Q: The target is the bacterial Holliday junction resolvase RecU: MQRTHRPTSNKKDPMKQYQGAVSRAQGKHFEEYIDLSLRYYEQRGEAVVEKTPEPMRPTKDLGNGKFIAYYEKAAQPDYKGTLKGGRAVVFEAKYTHSAQMEQSRVTREQAARLDDHLAAGAMCFVVAGFGNGDVFRIPWEVWRDMKTHFGHKYATPEELEDYKVPLGRNGVLLLLD

The starting minibinder is: MSRFFRSRALRELSPEMLALLGELYQQFIGENPEFDDAFSEYIKAERALRRNPDDPELQARYARAQARLERVMRRLSR

Folding the sequences together gives this model.
């Protein structure tokens, strides 16, 4: 019955509106920030990791299957690459404005692909961003068995503290350290 | 890749720009819509150019994105 104990609805509080706008911008640009951070590794010769290209999405009418062709993408991990030394890296990137990150944010199809890559020896994980700016690198084994690790099928920043991604001195995410 | 392309920054973020963008993202994302837009366009233009590095239109897009971002950074560095 208890409303959360905010002193009032803070929707009109200037600081809350400001923080909400920052969180929305961080979500909108989250993958661009990951891309920037991955370039850091590439320029140092430490990894080459790229976002999987967007599947072709047909806005044009090809006669029939235009709407069908726009998707099969859900079965592909978002990012794939190779670490110096040859080990494959495969990961998904997920952002939430919520206080918790749901396991279901990685679909069954994406999970199956991550399972296959993990079994083949790839370094597999989920990069999870939250509205407070925290970013976590969660091993795929931990995400996959989230209920075993956290007692429920979601995770909070507090529960993920051991997986927190540090920032480099130049403000990039140290995703692959 | 020839050093000519590298010196023009047509296919790669320079190490200096990459470091600066990381810092500016931390400081300004969500706090300045003009920065947000310039940052996003710069990253998208760089990605497009990497895929087609000899395309003159993508080279021009990247140059405009870089110039726009530099103007925003000068304004923000007061």
């Amino acid at each position: 019955m208890q409303r959360t104990h905010r002193p009032t609805s803070n929707k009109k509080d200037p600081m809350k509106q400001y923080q909400g706008a920052v969180s929305r911008a961080q979500g909108k640009h989250f993958e661009e920030y990951i891309d920037l951070s991955l370039r850091y590794y590439e320029q140092r010769g430490e990894a080459v990791v790229e976002k999987t290209p967007e599947p072709m999405r047909p806005t044009k009418d090809l006669g029939n299957g235009k709407f069908i062709a726009y998707y099969e993408k859900a079965a592909q991990p978002d990012y794939k690459g190779t670490l110096k030394g040859g080990r494959a890296v495969v990961f998904e990137a997920k952002y939430t404005h919520s206080a918790q990150m749901e396991q279901s944010r990685v679909t069954r199809e994406q999970a199956a692909r991550l399972d296959d890559h993990l079994a083949a020896g790839a370094m597999c994980f989920v990069v999870a961003g939250f509205g407070n700016g925290d970013v976590f690198r969660i091993p795929w084994e931990v995400w996959r068995d989230m209920k075993t690790h956290f007692g429920h099928k979601y995770a909070t920043p507090e529960e993920l503290e051991d997986y927190k991604v540090p920032l480099g001195r130049n403000g990039v995410l140290l995703l692959l350290d | 890749m020839s050093r000519f392309f590298r010196s023009r920054a047509l296919r790669e973020l320079s190490p200096e720009m990459l470091a600066l963008l990381g810092e500016l993202y931390q400081q300004f994302i969500g706090e300045n819509p003009e920065f947000d837009d310039a940052f996003s366009e710069y990253i998208k233009a760089e990605r497009a150019l990497r895929r087609n590095p000899d395309d003159p239109e993508l080279q021009a897009r990247y140059a405009r994105a870089q110039a726009r971002l530099e103007r925003v950074m000068r304004r923000l560095s007061r």

All structures and binding effects discussed here are computed, not measured.

In round one, what does the binder substitution I43K do?

A: I43, in the binder's second helix, rests against target E32 and D35. Lysine is predicted to impair binding severely, leaving no reliable pose. Despite the acidic neighbours, the site probably needs compact packing more than positive charge.

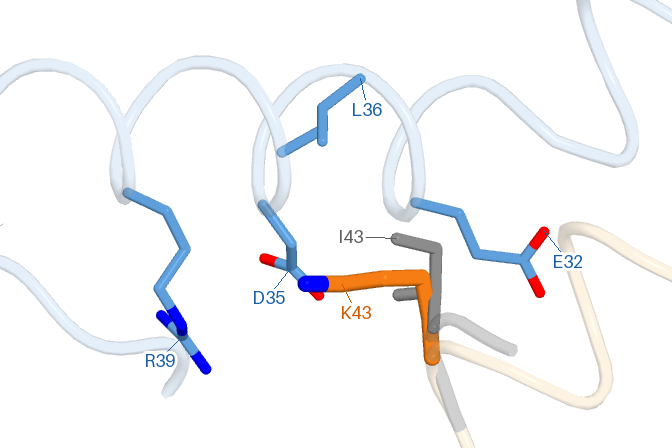
I43K near target E32 and D35, with the old side chain gray, the new one orange and target residues blue. Each close-up shows one of several predicted models, with close polar atoms joined by dashes; the text goes by what most predictions agree on, which may be fewer bonds.

Q: What about L18D+E31Q?

A: Binder L18, in the first helix, lies against target L36 and Y40, while loop residue E31 hydrogen-bonds to target Y18. The pair greatly underperforms in silico, with no dependable placement. Burying a charge at 18 is a plausible cause, though neither substitution is isolated.

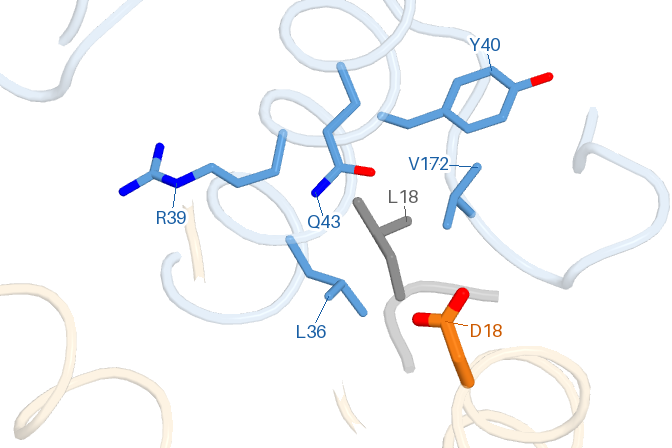
L18D overlaid on the earlier pose, near target L36 and Y40.

Q: And L18Q+I43H?

A: These replace the same leucine and the isoleucine beside target E32 and D35. Predicted binding weakens sharply, and no clear complex emerges. Both positions may need hydrophobic side chains.

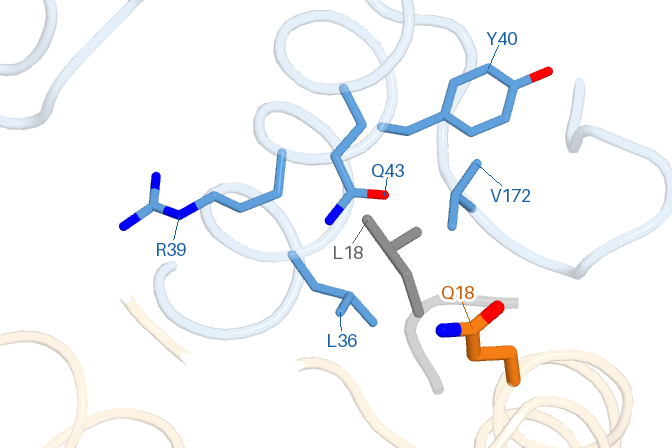
L18Q overlaid on the earlier pose, beside target L36 and Y40.

Q: How does Q26N fare?

A: Q26, in the binder's first helix, hydrogen-bonds to target Y33 and contacts L167 and G171. Asparagine is predicted to weaken binding. It only grazes target G133, suggesting that an amide one carbon shorter cannot reach the original partners.

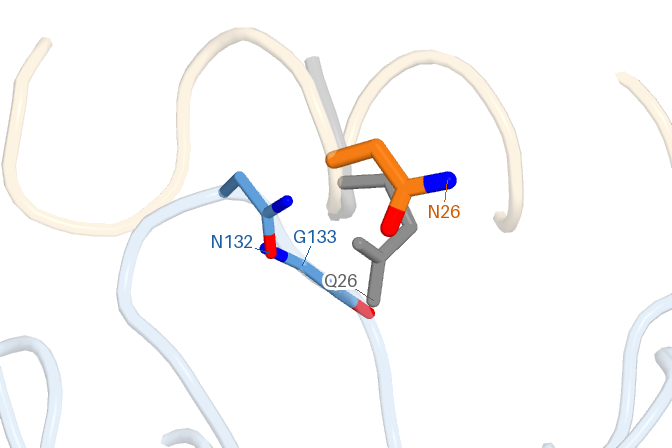
Q26N near target N132 and G133, with the old binder overlaid on the new pose.

Q: What happens with L18K+Q26E+I29V+E46Q?

A: Besides L18 and Q26, this changes binder I29, a loop residue against target H29, and E46, which forms a salt bridge from the second helix to target R39. The set is predicted to impair binding heavily, and its pose is uncertain. New charges and a lost salt bridge could all contribute.

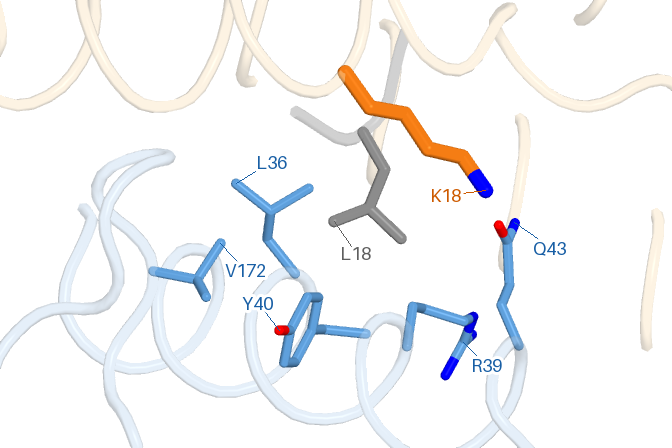
L18K overlaid on the earlier pose, near target L36, R39 and Y40.

Q: What does S14T do?

A: S14, in the loop before the binder's first helix, brushes target Q43. Threonine is predicted to strengthen binding greatly, giving the best design so far. Its own contact stays marginal, but binder Q26 gains a hydrogen bond to the target G171 backbone, and binder R47 settles against target K51. The branched side chain may act indirectly by steadying the loop.

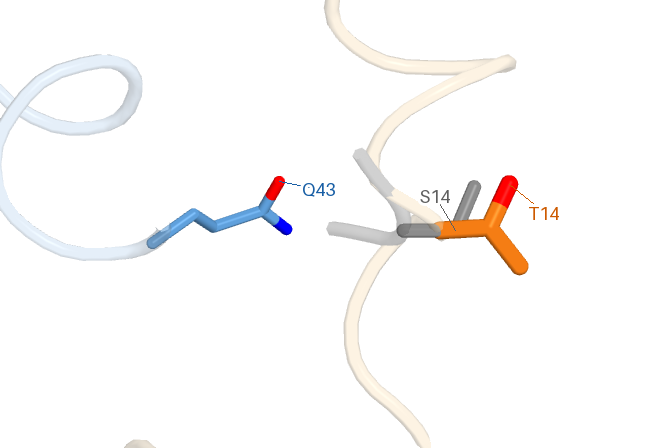
S14T beside target Q43.

Q: With T14 carried forward, what about M1E+G30S?

A: Binder M1 has no lasting target contact, and loop residue G30 skims target A25. The variant underperforms badly in silico and cannot be placed reliably. Those sparse contacts do not explain the loss.

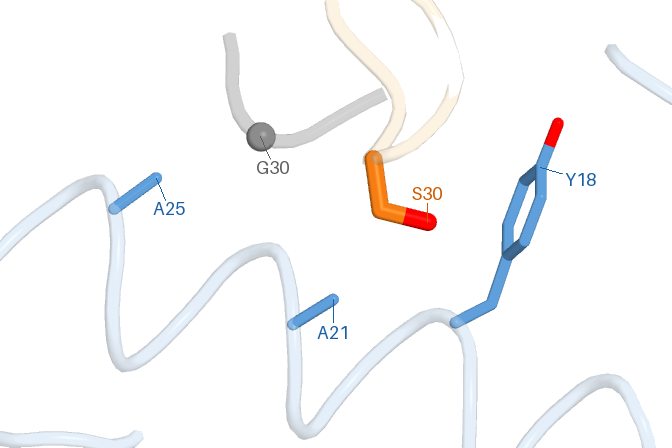
G30S overlaid on the earlier pose, near target Y18, A21 and A25.

Q: And G30S alone?

A: Replacing just that glycine beside target A25 is predicted to weaken binding drastically, again without a settled pose. The loop may need a backbone shape that glycine adopts easily, or lack room for a side chain.

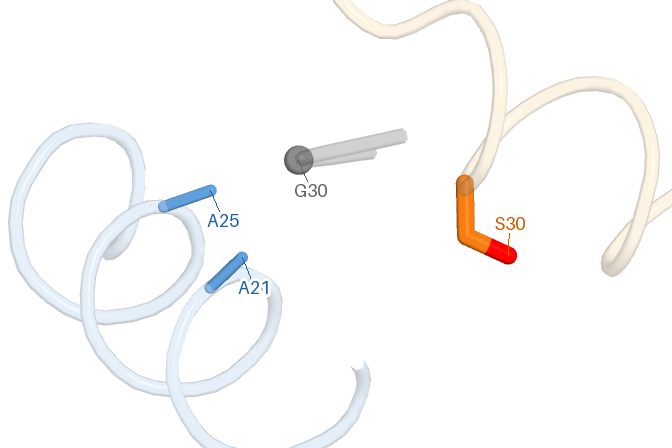
G30S overlaid on the earlier pose, beside target A21 and A25.

Q: What comes of G22A+G30S?

A: Binder G22, in the first helix, lightly touches target L36, N170, G171 and V172. Changing both glycines greatly underperforms in silico, with no trustworthy pose. G30S could account for that by itself.

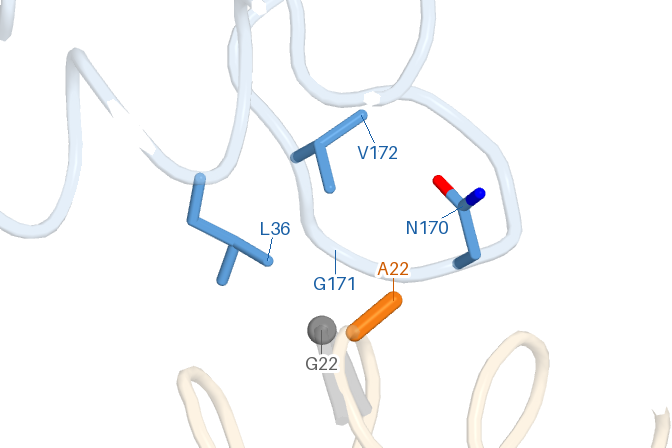
G22A overlaid on the earlier pose, near target L36, G171 and V172.

Q: How about P15A+Y25V?

A: In the binder's first helix, P15 now just grazes target Q43, and Y25 leans on target Y33. The pair is predicted to impair binding severely, leaving the docking uncertain. Lost aromatic packing is a possible reason, but the effects are not separated.

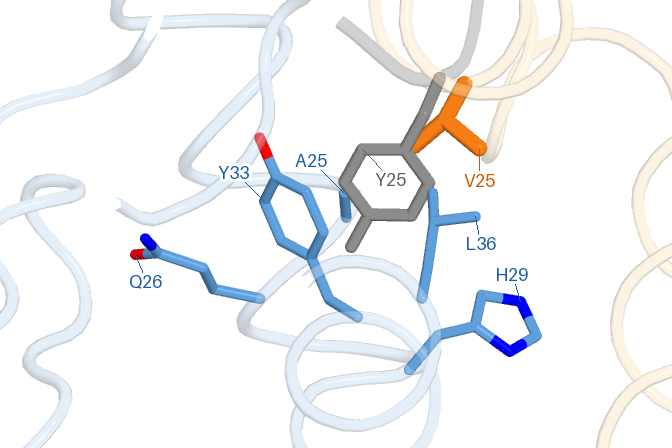
Y25V among target H29, Y33 and L36.

Q: What does G22A do by itself?

A: Swapping the glycine that skims the target's N170 to V172 loop leaves predicted binding about unchanged, and alanine is not kept. It nestles against target G171 and V172, and binder P15 presses on target Q43, while binder E23 loses packing with target N170. These shifts may cancel.

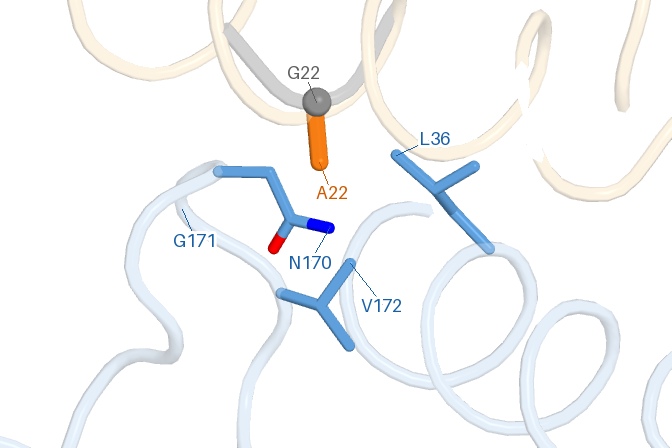
G22A beside target N170, G171 and V172.

Q: And P15Y+R51E?

A: Binder P15 brushes target Q43, and R51, in the second helix, rests on target P53. Predicted binding weakens greatly, with no clear placement. Tyrosine may be too bulky, or glutamate may be repelled by target E50.

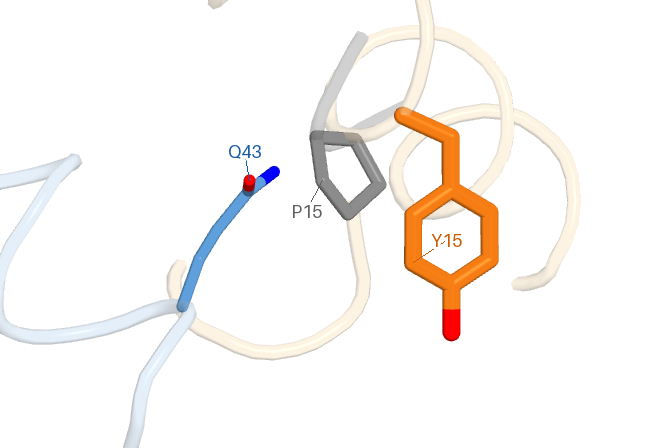
P15Y overlaid on the earlier pose, beside target Q43.

Q: What about L21Y+Y25S?

A: In the binder's first helix, L21 contacts target L36 and Y25 contacts target Y33. The pair underperforms by a wide margin in silico and yields no reliable complex. Enlarging one side chain while shrinking the other probably spoils the hydrophobic fit.

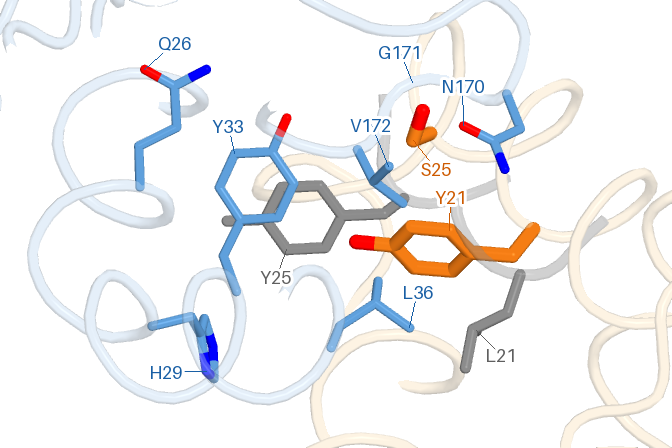
L21Y+Y25S overlaid on the earlier pose, near target Y33 and L36.

Q: How does P15V+E46D fare?

A: Binder P15 has only its glancing contact with target Q43, while E46 both lies against target R39 and pairs with its charge. The combination is predicted to improve binding and becomes the best design so far. V15 fits against target Y40, Q43 and R44, and D46 keeps the salt bridge without the packing. Valine's broader contact may outweigh the costs, though it is not isolated: binder Q26 loses its bond to target G171, and binder R47 nears the like charge of target K51.

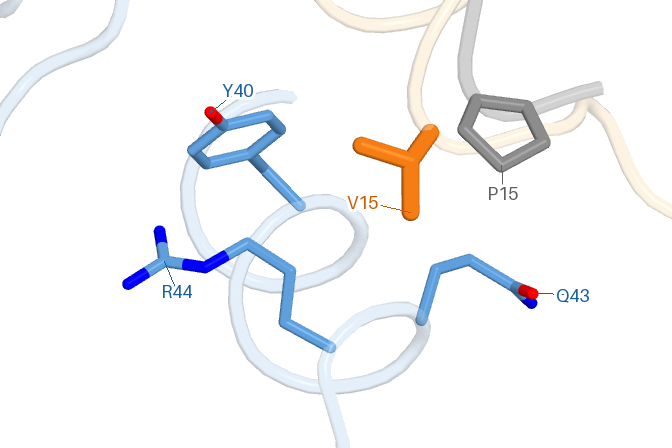
P15V among target Y40, Q43 and R44.

Q: On that design, what does A19S+Y25W+R47K+R51E do?

A: Binder A19, Y25 and R51 contact target N170, Y33 and P53 respectively, and binder R47 forms a salt bridge with target D35. The set is predicted to impair binding sharply, with no dependable pose. Tryptophan's bulk or the altered arginines could be responsible.

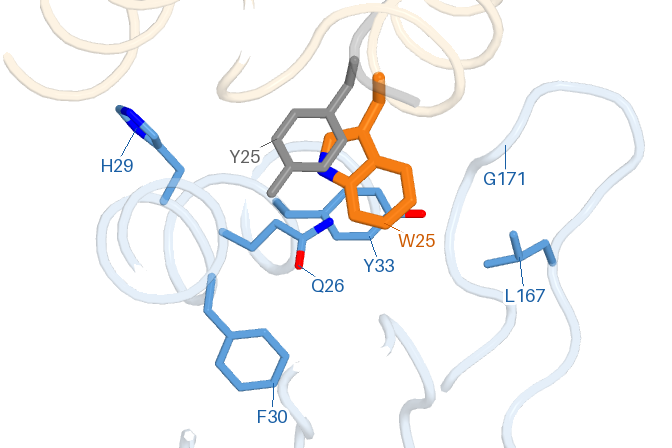
Y25W overlaid on the earlier pose, near target H29, F30 and Y33.

Q: And E12P+V15A+Y25V+D36A?

A: Binder loop residue E12 hydrogen-bonds to target Q43, V15 and Y25 pack as described, and D36, in the second helix, grazes target H29. The variant greatly underperforms in silico. P12 loses steady contact and A15 merely brushes target Q43, while V25 meets target Y33 and L36 and A36 still grazes target H29. A looser hold around target Q43 may explain part of the loss.

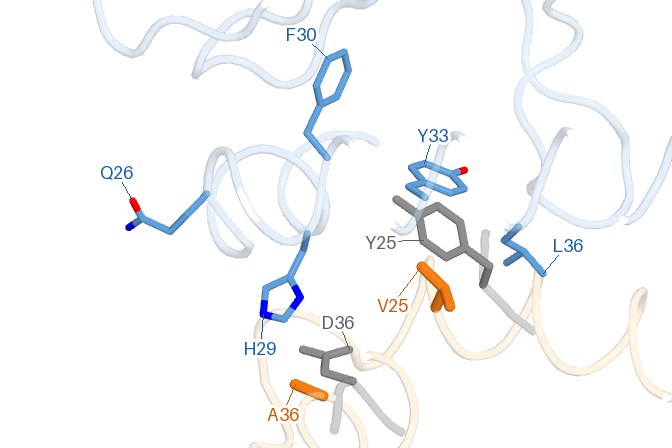
Y25V+D36A near target H29, Y33 and L36.

Q: What happens with A19G+E31K+R64E+E70L?

A: Binder A19, in the first helix, rests on target N170, and E31 hydrogen-bonds to target Y18. R64 and E70, in the binder's third helix, make no steady target contact. The set outperforms the best design so far in silico and is kept. K31 lies along target Y18 and V22, G19 skims target Y40 and N170, and binder Q26 regains its bond to target G171. E64 and L70 stay off the interface. Lysine's long carbon chain may supply useful packing, but no single substitution can be credited.

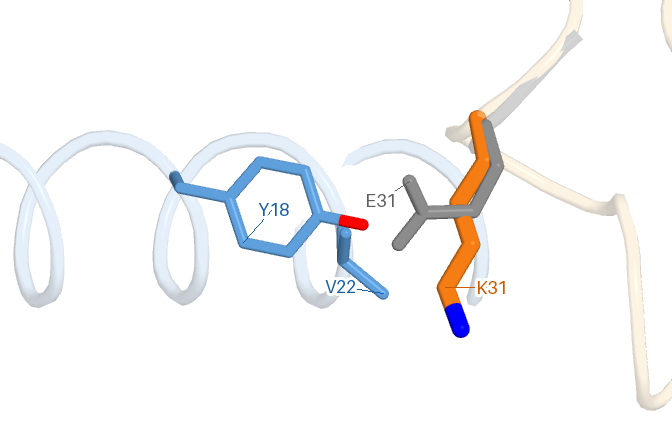
E31K beside target Y18 and V22.

Q: Which design is best overall?

A: The one carrying S14T+P15V+A19G+E31K+E46D+R64E+E70L, which far outperforms the start in silico and has a confidently predicted interface: MSRFFRSRALRELTVEMLGLLGELYQQFIGKNPEFDDAFSEYIKADRALRRNPDDPELQARYAEAQARLLRVMRRLSR

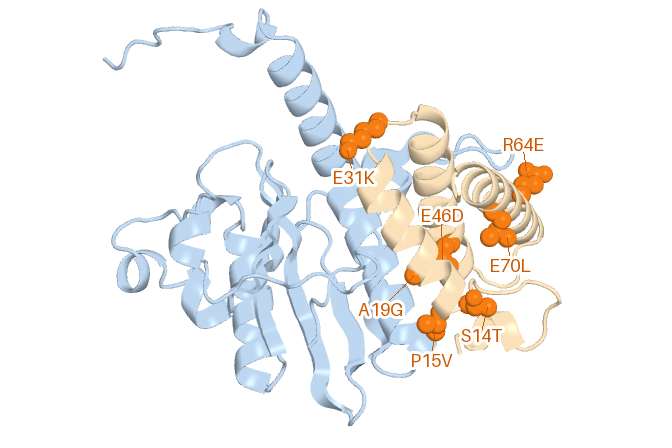
The final complex, with the target pale blue, the binder pale orange and side chains that differ from the start as orange spheres.

Q: What does this target want from a binder?

A: The predictions favor a hydrophobic face, with binder V15, L18, L21 and Y25 covering target Y33, L36 and Y40, and binder F39 and I43 against target E32, D35 and L36. Around it, binder Q26 has the length to hydrogen-bond to target Y33 and G171, and binder E12 and S40 bond to target Q43 and E32. Salt bridges join binder D46 to target R39, R47 to target D35, and R50 to target E42 and E50.

In the binder's loops, the predictions favor threonine at 14 and glycine at 30. Valine at 15 and lysine at 31 have support only in combinations. They argue directly against lysine at 43, asparagine at 26 and serine at 30. Polar residues at 18, replacements for Y25 and glutamate at 51 also look best avoided, although each appears only alongside other substitutions.